# An antibody Fv against an ArnR1-like winged helix protein

The target was an ArnR1-like winged helix-turn-helix domain-containing protein from the TACK group of archaea. The site spanned helical segments bearing tyrosine, methionine and tryptophan, the short loop between them, and neighboring loops and strands rich in lysine and arginine.

Target sequence: MTSEIFPNPIDISISERRSKLDILITVLKSIQGGMDKPTRIMYAANMSWNSTQKVFADLLRQELIYVTEEQGARRAKKRYHLTDKGMNVLDYFQGASSLLNA

Starting Fv: VH: EVQLQQSGAEVVRSGASVKLSCTASGFSLTDYMVHWVKQRPEKGLEWIGWINSKGSADYVPKFQGKATMTADTSSNTAYLQLSSLTSEDTAVYYCNAVDPKNPFKFQYWGQGTLVTVSA VL: DIVMTQSQKFMSTSVGDRVSITCKASQNVDDDLAWYQQKPGQSPKLMIYSASSRYTGVPDRFTGSGSGTDFTLTISNMQSEDLADYFCQQTDDFLWTFGAGTKLELK

Co-folded model of the target and the binder:
């Protein structure tokens, strides 16, 4: 058996929390970059539609994003935007990442 | 050298199941969405659905119960299983890998797999 | 589901002609519209994305236009290698749908 390092429960838990945070930050960055359509954000985050709706619900509940509706010919289309809180969270994360990676 | 290689043509009996494969070489499917598309002569292209490397998937409603998509990152392969085959399932099936970070710019298509359903 | 309609199944053309292929969506799809080219025995090739953006390596003679529900692929100065099937696809809804295709043929 070659020397292999097996992850312990704490390491797995930390990795899972980082993955969830990475998804949230990816969504916020996508919206900051001008994506306001849910299907475009879904593709950018590489998520299923159901997972995307759950992430949006979580971000709405935390008041990191807000939704508007455009009038359409047959049905309204939702558009998603950053709140001031959402922009601040993204700025804080980017600042911390720069200090840690420097 | 970058490609999607699909499994070979299948001739299968009505009522049976078939499992098609789509293997990436030169890149990893870990970061890609894999779409499956059905094409029959004179019926054009029909999107079946997509799957990511973690198994999250969306299906077109008419293919729910007919198609099952899976992905195996260890073999860099996506799969499409078709069940309860009928003559309507005779078609060419394409896999298509899309990089979600660059949608519509780095699209890879497999060569297609012909499935023929016999009575 | 969003239905994509290509009213012309076949179009006759000649080398050097200007050809316009139309596609109509059953509801507003913004500019989330792609065009694919497919030749016999080959997989589809992406030509145009976002209604009007040419994919890498696509010649300037291919022009996509339109938004909302009415879209057009125009081939100026048609070449013999442009004889193919052309499909539109909407990507506005998470459930993608395709048009039935338009086949370009020589007169």
């Amino acid at each position: 058996m070659t020397s292999e390092i097996f992850p312990n429960p704490i390491d797995i838990s930390i990795s899972e929390r980082r993955s969830k945070l990475d998804i949230l930050i990816t969504v916020l960055k996508s919206i900051q970059g001008g994506m306001d359509k849910p299907t475009r954000i879904m593709y950018a985050a590489n998520m299923s539609w159901n997972s995307t709706q759950k992430v949006f619900a979580d971000l709405l509940r935390q008041e990191l994003i807000y939704v508007t509706e455009e009038q359409g010919a047959r049905r309204a289309k939702k558009r998603y935007h950053l709140t001031d809180k959402g922009m601040n969270v993204l700025d804080y994360f980017q600042g911390a990442s720069s200090l840690l990676n420097a | 050298e970058v490609q999607l290689q699909q499994s070979g043509a299948e001739v299968v009996r009505s009522g049976a199941s078939v499992k098609l494969s789509c293997t990436a070489s030169g890149f990893s499917l870990t970061d890609y969405m894999v779409h499956w598309v059905k094409q029959r002569p004179e019926k054009g292209l029909e999107w079946i659905g997509w799957i990511n490397s973690k198994g999250s998937a969306d299906y077109v409603p008419k293919f729910q119960g007919k198609a099952t998509m899976t992905a195996d990152t260890s073999s860099n392969t996506a799969y499409l299983q078709l069940s309860s085959l009928t003559s309507e399932d005779t078609a060419v099936y394409y896999c298509n890998a899309v990089d979600p970070k660059n949608p519509f710019k780095f699209q890879y298509w497999g060569q297609g797999t012909l499935v023929t359903v016999s009575a | 589901d969003i239905v994509m309609t290509q009213s012309q199944k076949f179009m006759s053309t000649s080398v050097g002609d200007r050809v316009s292929i139309t596609c109509k969506a059953s509801q507003n799809v913004d500019d989330d519209l792609a065009w694919y080219q497919q030749k016999p025995g080959q997989s589809p090739k992406l030509m145009i994305y976002s209604a009007s953006s040419r994919y890498t390596g696509v010649p300037d003679r291919f022009t996509g236009s339109g938004s909302g529900t009415d879209f057009t692929l125009t081939i100026s100065n048609m070449q013999s290698e442009d004889l193919a099937d052309y499909f539109c696809q909407q990507t506005d809804d998470f459930l993608w749908t395709f048009g039935a295709g338009t086949k370009l043929e020589l007169k």

None of these antibodies was made or assayed, so structures and binding outcomes alike are predictions. Numbering runs sequentially along each chain rather than following an antibody convention.

## Heavy CDR3 and light CDR3

Taken alone, heavy Pro100Met was predicted to bind about as tightly as the starting design. Proline had rested against target Tyr43 and Asn46, whereas methionine kept only Asn46. Heavy Asn52 gained a hydrogen bond to target Asn46, and light Asn28 lost its packing against target Lys77. The substitution was not kept.

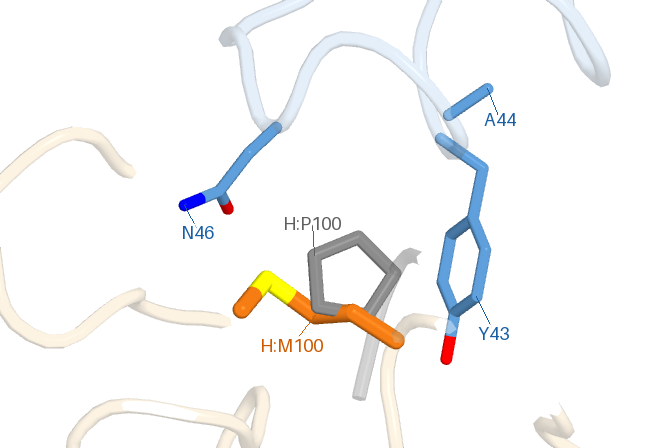
Heavy Pro100Met beside target Tyr43, Ala44 and Asn46, with the old side chain gray, the new one orange and target residues blue. Dashes in these pictures mark polar contacts in a single prediction; a bond that most other predictions lack is treated as absent in the text.

The next step was light Asp92His, which sharply lowered predicted affinity and was discarded. Aspartate had formed salt bridges with target Lys37 and Lys77, while its backbone hydrogen-bonded to target Thr39. The variant could not be placed reliably, but losing a negative charge between these lysines was a plausible cause.

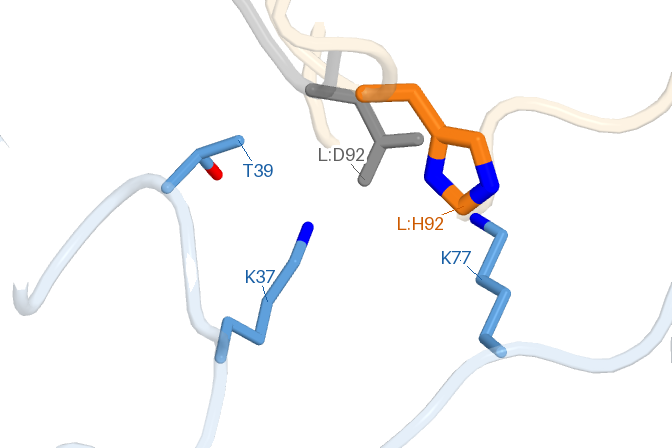
Light Asp92His, laid onto the earlier design's pose, with target Lys37, Thr39 and Lys77.

With heavy Pro100Gln in place, the target was engaged about as well as before in the model. Glutamine lay against target Asn46 and hydrogen-bonded to it, but gave up proline's contact with Tyr43, and light Phe94 lost touch with target Met42. Gains and losses may have cancelled, and proline stayed.

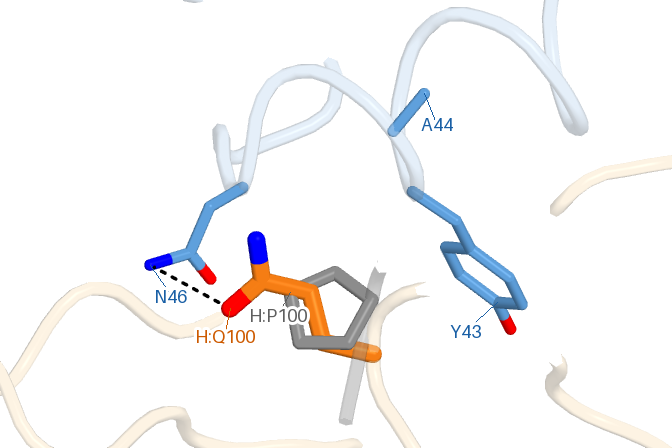
Heavy Pro100Gln with target Tyr43, Ala44 and Asn46.

## Heavy CDR2 and CDR1

The heavy Ser56Gly variant was expected to keep roughly the starting affinity. Serine only grazed target Ser48, as did glycine, so its hydroxyl was probably contributing little. The extra bond from heavy Asn52 to target Asn46 appeared here too, without evident benefit, and glycine was not adopted.

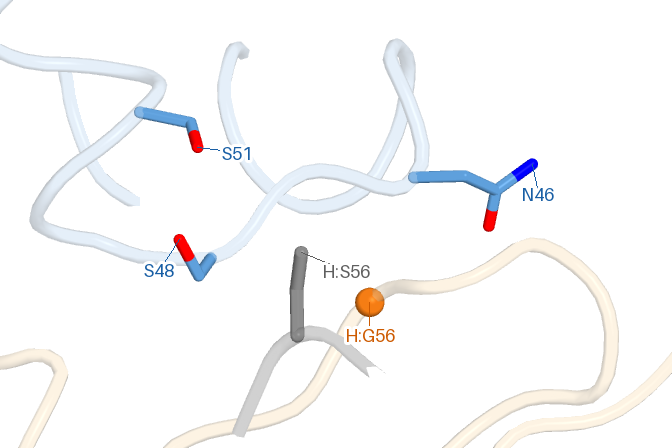
Heavy Ser56Gly with target Asn46, Ser48 and Ser51.

Computed against the starting design, heavy Tyr32Arg was essentially flat for binding. Neither side chain made a lasting contact with the target, which probably explained why the added charge mattered so little. Tyrosine was retained.

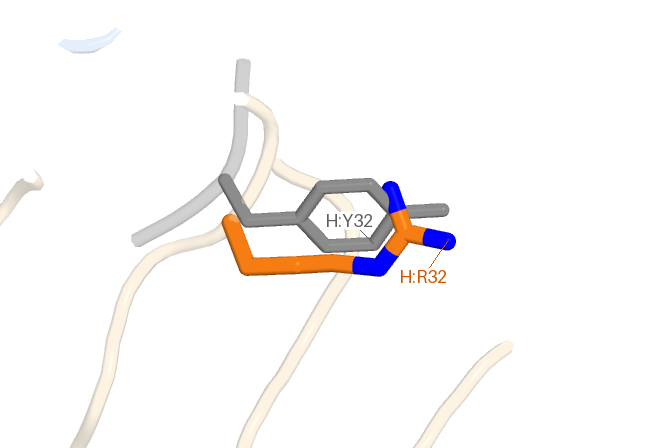
Heavy Tyr32Arg, with no target residue near enough to be drawn.

## The light chain and the basic patch

On its own, light Asp32Tyr was predicted to bind less tightly than the starting design and was dropped. Aspartate had paired with target Lys37 and Arg40. No dependable pose emerged for the variant, but a bulky, neutral ring could not have reproduced those salt bridges.

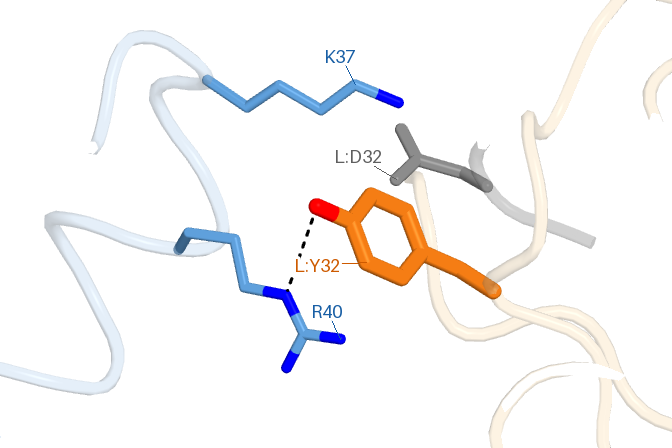
Light Asp32Tyr with target Lys37 and Arg40.

For light Thr91Glu, modelled affinity was neither appreciably raised nor lowered. Threonine had brushed target Thr39 and Tyr43, and glutamate brushed Thr39 and Arg40 without forming a salt bridge. Merely placing an acid near the basic patch seemed insufficient, and threonine stayed.

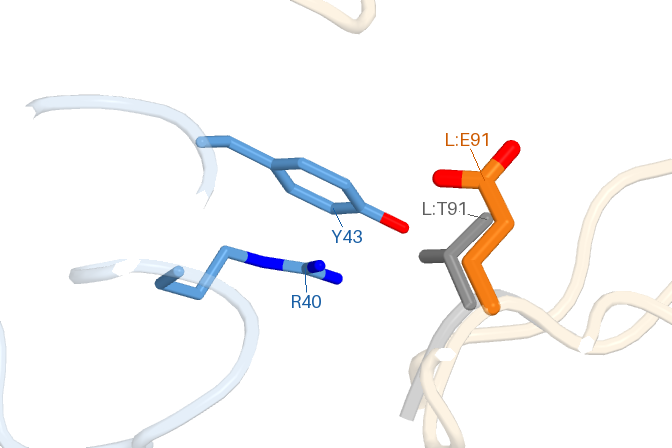
Light Thr91Glu with target Arg40 and Tyr43.

## The heavy chain along the loop between the helices

With heavy Asp58Glu in place, predicted binding was worse, leaving the starting Fv as the best design so far. Aspartate had nestled against target Ser48 and Trp49 and hydrogen-bonded to the Trp49 backbone. The variant's pose was uncertain, but since the charge was unchanged, the extra methylene was the likely problem.

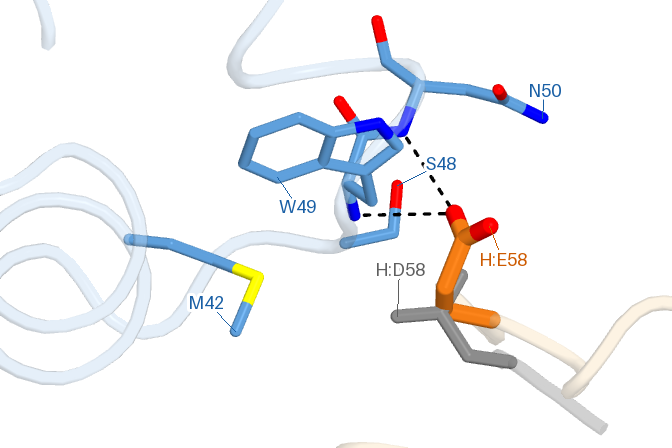
Heavy Asp58Glu with target Met42, Ser48, Trp49 and Asn50.

The heavy Pro100Tyr variant was predicted to gain affinity and became the best design so far. Tyrosine lay against target Asn46 without proline's Tyr43 contact, and heavy Asn52 added its hydrogen bond to Asn46. Methionine had done the same to no advantage, so these contacts did not explain the gain. The broad ring may simply have fitted the surface better.

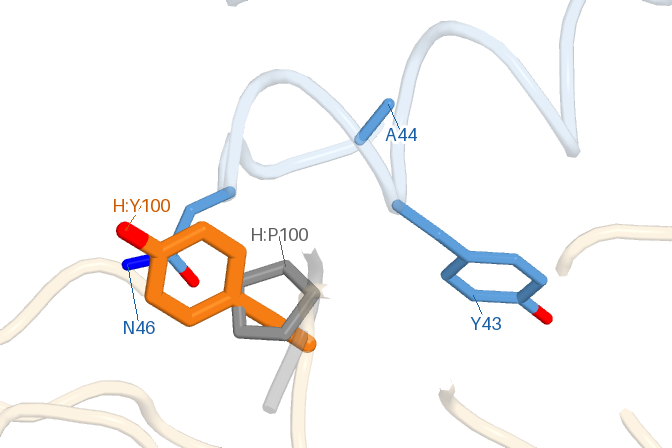
Heavy Pro100Tyr with target Tyr43, Ala44 and Asn46.

Computed against that design, heavy Ser56Asp was positive for binding and was carried forward with Pro100Tyr. Where serine had hardly reached target Ser48, aspartate settled against it, hydrogen-bonding to its backbone and to the Ser48 and Ser51 side chains. A carboxylate is well suited to such a cluster of amide and hydroxyl donors, which probably accounted for the gain. Elsewhere, light Asp31 gained a salt bridge to target Arg40, and heavy Asn52 lost its extra bond to target Asn46.

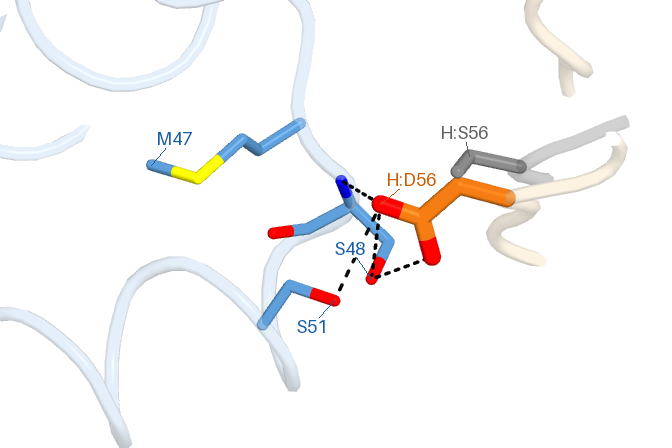
Heavy Ser56Asp with target Met47, Ser48 and Ser51.

Added to heavy Ser56Asp+Pro100Tyr, heavy Asp58Glu was again predicted to bind less tightly and was not kept. Glutamate preserved the packing and backbone bond at target Trp49 but left Ser48. Heavy Asp56 also lost its hold on that serine, suggesting that the longer side chain disturbed its neighbor. Heavy Asn52 regained its bond to target Asn46, apparently without making up the difference.

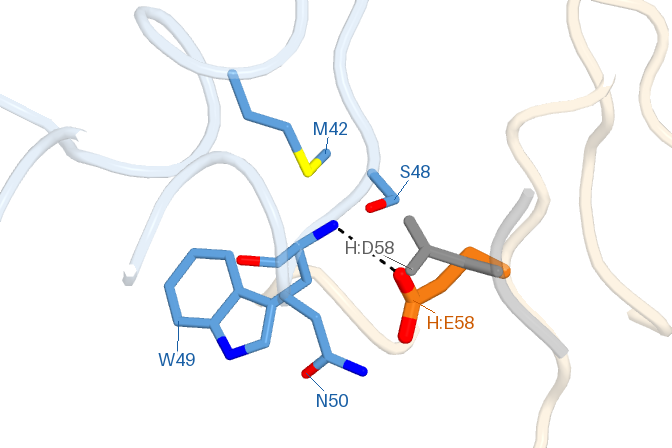
Heavy Asp58Glu with target Met42, Ser48, Trp49 and Asn50.

Then came heavy Trp50Ile, which raised predicted affinity and joined the best design so far. Tryptophan had leaned on target Met47 and Ser48, whereas the smaller isoleucine met Tyr43. That tyrosine now hydrogen-bonded to heavy His35 instead of light Trp96. Heavy Met33 replaced heavy Asn52 in packing against target Asn46, heavy Asp58 gained a bond to target Asn50, and the light Asp31 salt bridge disappeared. Removing the bulky indole may have let the interface settle around target Tyr43, though no single contact could be credited.

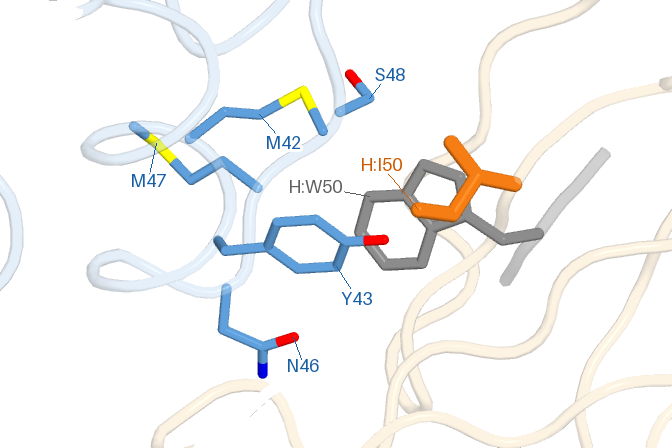
Heavy Trp50Ile with target Met42, Tyr43, Asn46, Met47 and Ser48.

With heavy Asp58Glu placed in this new background, modelled binding was once more worse, and aspartate stayed. Aspartate had touched target Ser48 and Trp49 and bonded to Asn50. Glutamate left Ser48 but added packing against Asn50 and bonds to the Trp49 and Asn50 backbone. Heavy His35 gained packing against target Tyr43, while light Trp96 lost it against target Thr39 and Met42. The extra length perhaps bought local bonds at the expense of the wider fit.

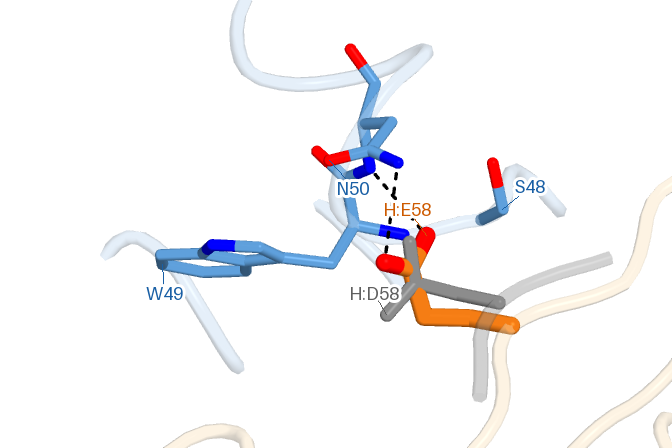
Heavy Asp58Glu with target Ser48, Trp49 and Asn50.

The heavy Asn52Asp variant was expected to lose a great deal of affinity and was rejected. Asparagine had hydrogen-bonded to the backbone of target Asn46. Aspartate instead lay against Met47 and bonded to the Ser48 backbone, while heavy Asp56 lost its contacts with that serine. Unable to donate a hydrogen bond as the amide could, the new carboxylate probably competed with heavy Asp56 and may also have repelled it.

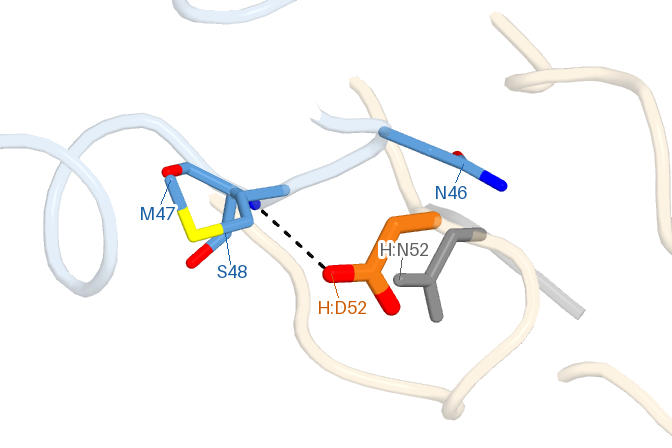
Heavy Asn52Asp with target Asn46, Met47 and Ser48.

## Heavy CDR3 and the light CDR1 rim

Computed against the best design so far, heavy Pro103Val was negative for binding and was set aside. Both residues contacted target Tyr43, but with valine, light Trp96 came away from target Thr39 and Met42. Proline's rigid ring may have held a loop shape that supported the neighboring light chain.

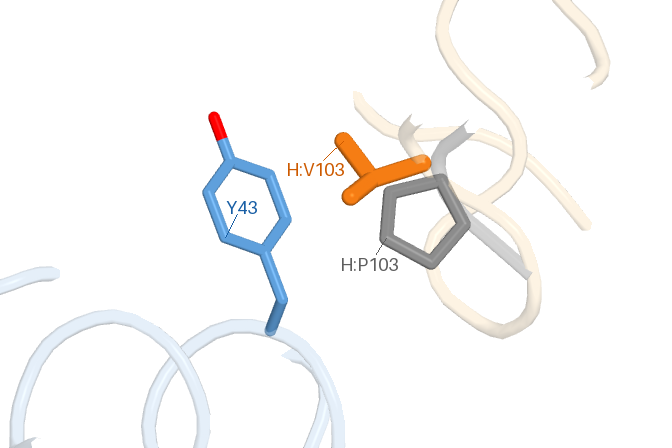
Heavy Pro103Val with target Tyr43.

As a single change to the best design so far, light Asn28Trp was predicted to bind about equally tightly. Its hydrogen bond to target Lys77 came from the antibody backbone and survived the substitution. The indole added contact with target Ala73, apparently too peripheral to matter, and asparagine was retained.

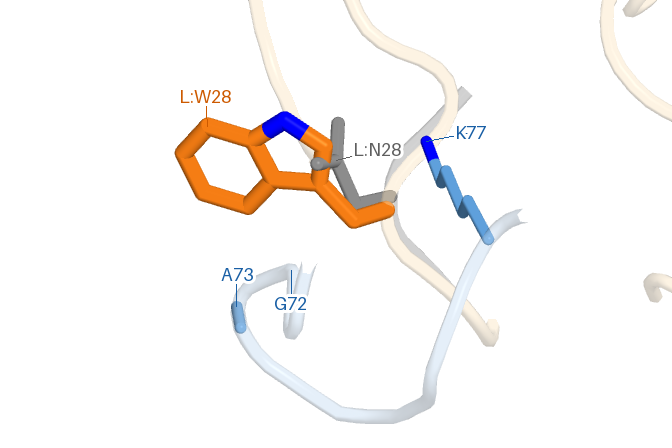
Light Asn28Trp with target Gly72, Ala73 and Lys77.

## The whole interface

The best design overall was heavy Trp50Ile+Ser56Asp+Pro100Tyr, with the light chain unchanged. It was predicted to bind far better than the starting Fv, and its interface was modelled with moderate confidence.

Final Fv: VH: EVQLQQSGAEVVRSGASVKLSCTASGFSLTDYMVHWVKQRPEKGLEWIGIINSKGDADYVPKFQGKATMTADTSSNTAYLQLSSLTSEDTAVYYCNAVDYKNPFKFQYWGQGTLVTVSA VL: DIVMTQSQKFMSTSVGDRVSITCKASQNVDDDLAWYQQKPGQSPKLMIYSASSRYTGVPDRFTGSGSGTDFTLTISNMQSEDLADYFCQQTDDFLWTFGAGTKLELK

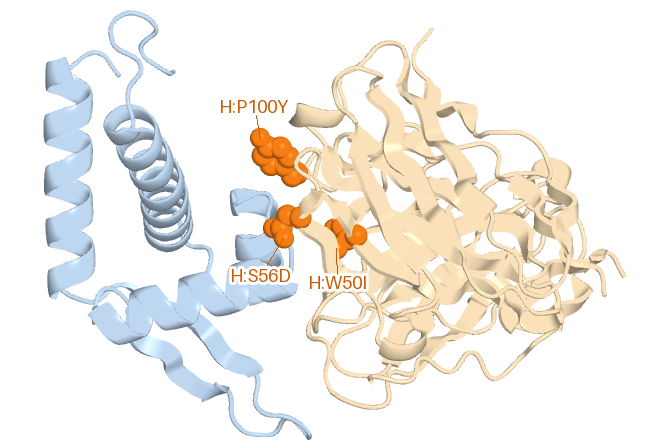
The final complex, with the target pale blue, the binder pale orange and the side chains that differ from the start as orange spheres.

The predictions favored a snug, largely hydrophobic surround for target Tyr43, formed by heavy Met33, Ile50, Val98, Tyr100 and Pro103 and light Trp96, with a hydrogen bond from heavy His35. On the heavy chain, isoleucine was preferred to tryptophan at 50, and proline to valine at 103. At 100, tyrosine, which reached both target Tyr43 and Asn46 in the final model, helped where flexible side chains did not.

From target Asn46 to Ser51, they favored short, precisely placed polar groups: an amide at heavy 52 and aspartates at heavy 56 and 58. Opposite target Lys37, Arg40 and Lys77, they favored keeping light Asp32 and Asp92. Light Asp30 also paired with the basic patch, and light Phe94 covered target Met42 and Trp49, though neither was varied.

The changes to avoid, by these predictions, were replacing the acids at light 32 or 92 with rings, lengthening heavy Asp58 and making heavy 52 acidic. Added charge or bulk at the fringe, as at heavy 32, light 91 and light 28, offered little.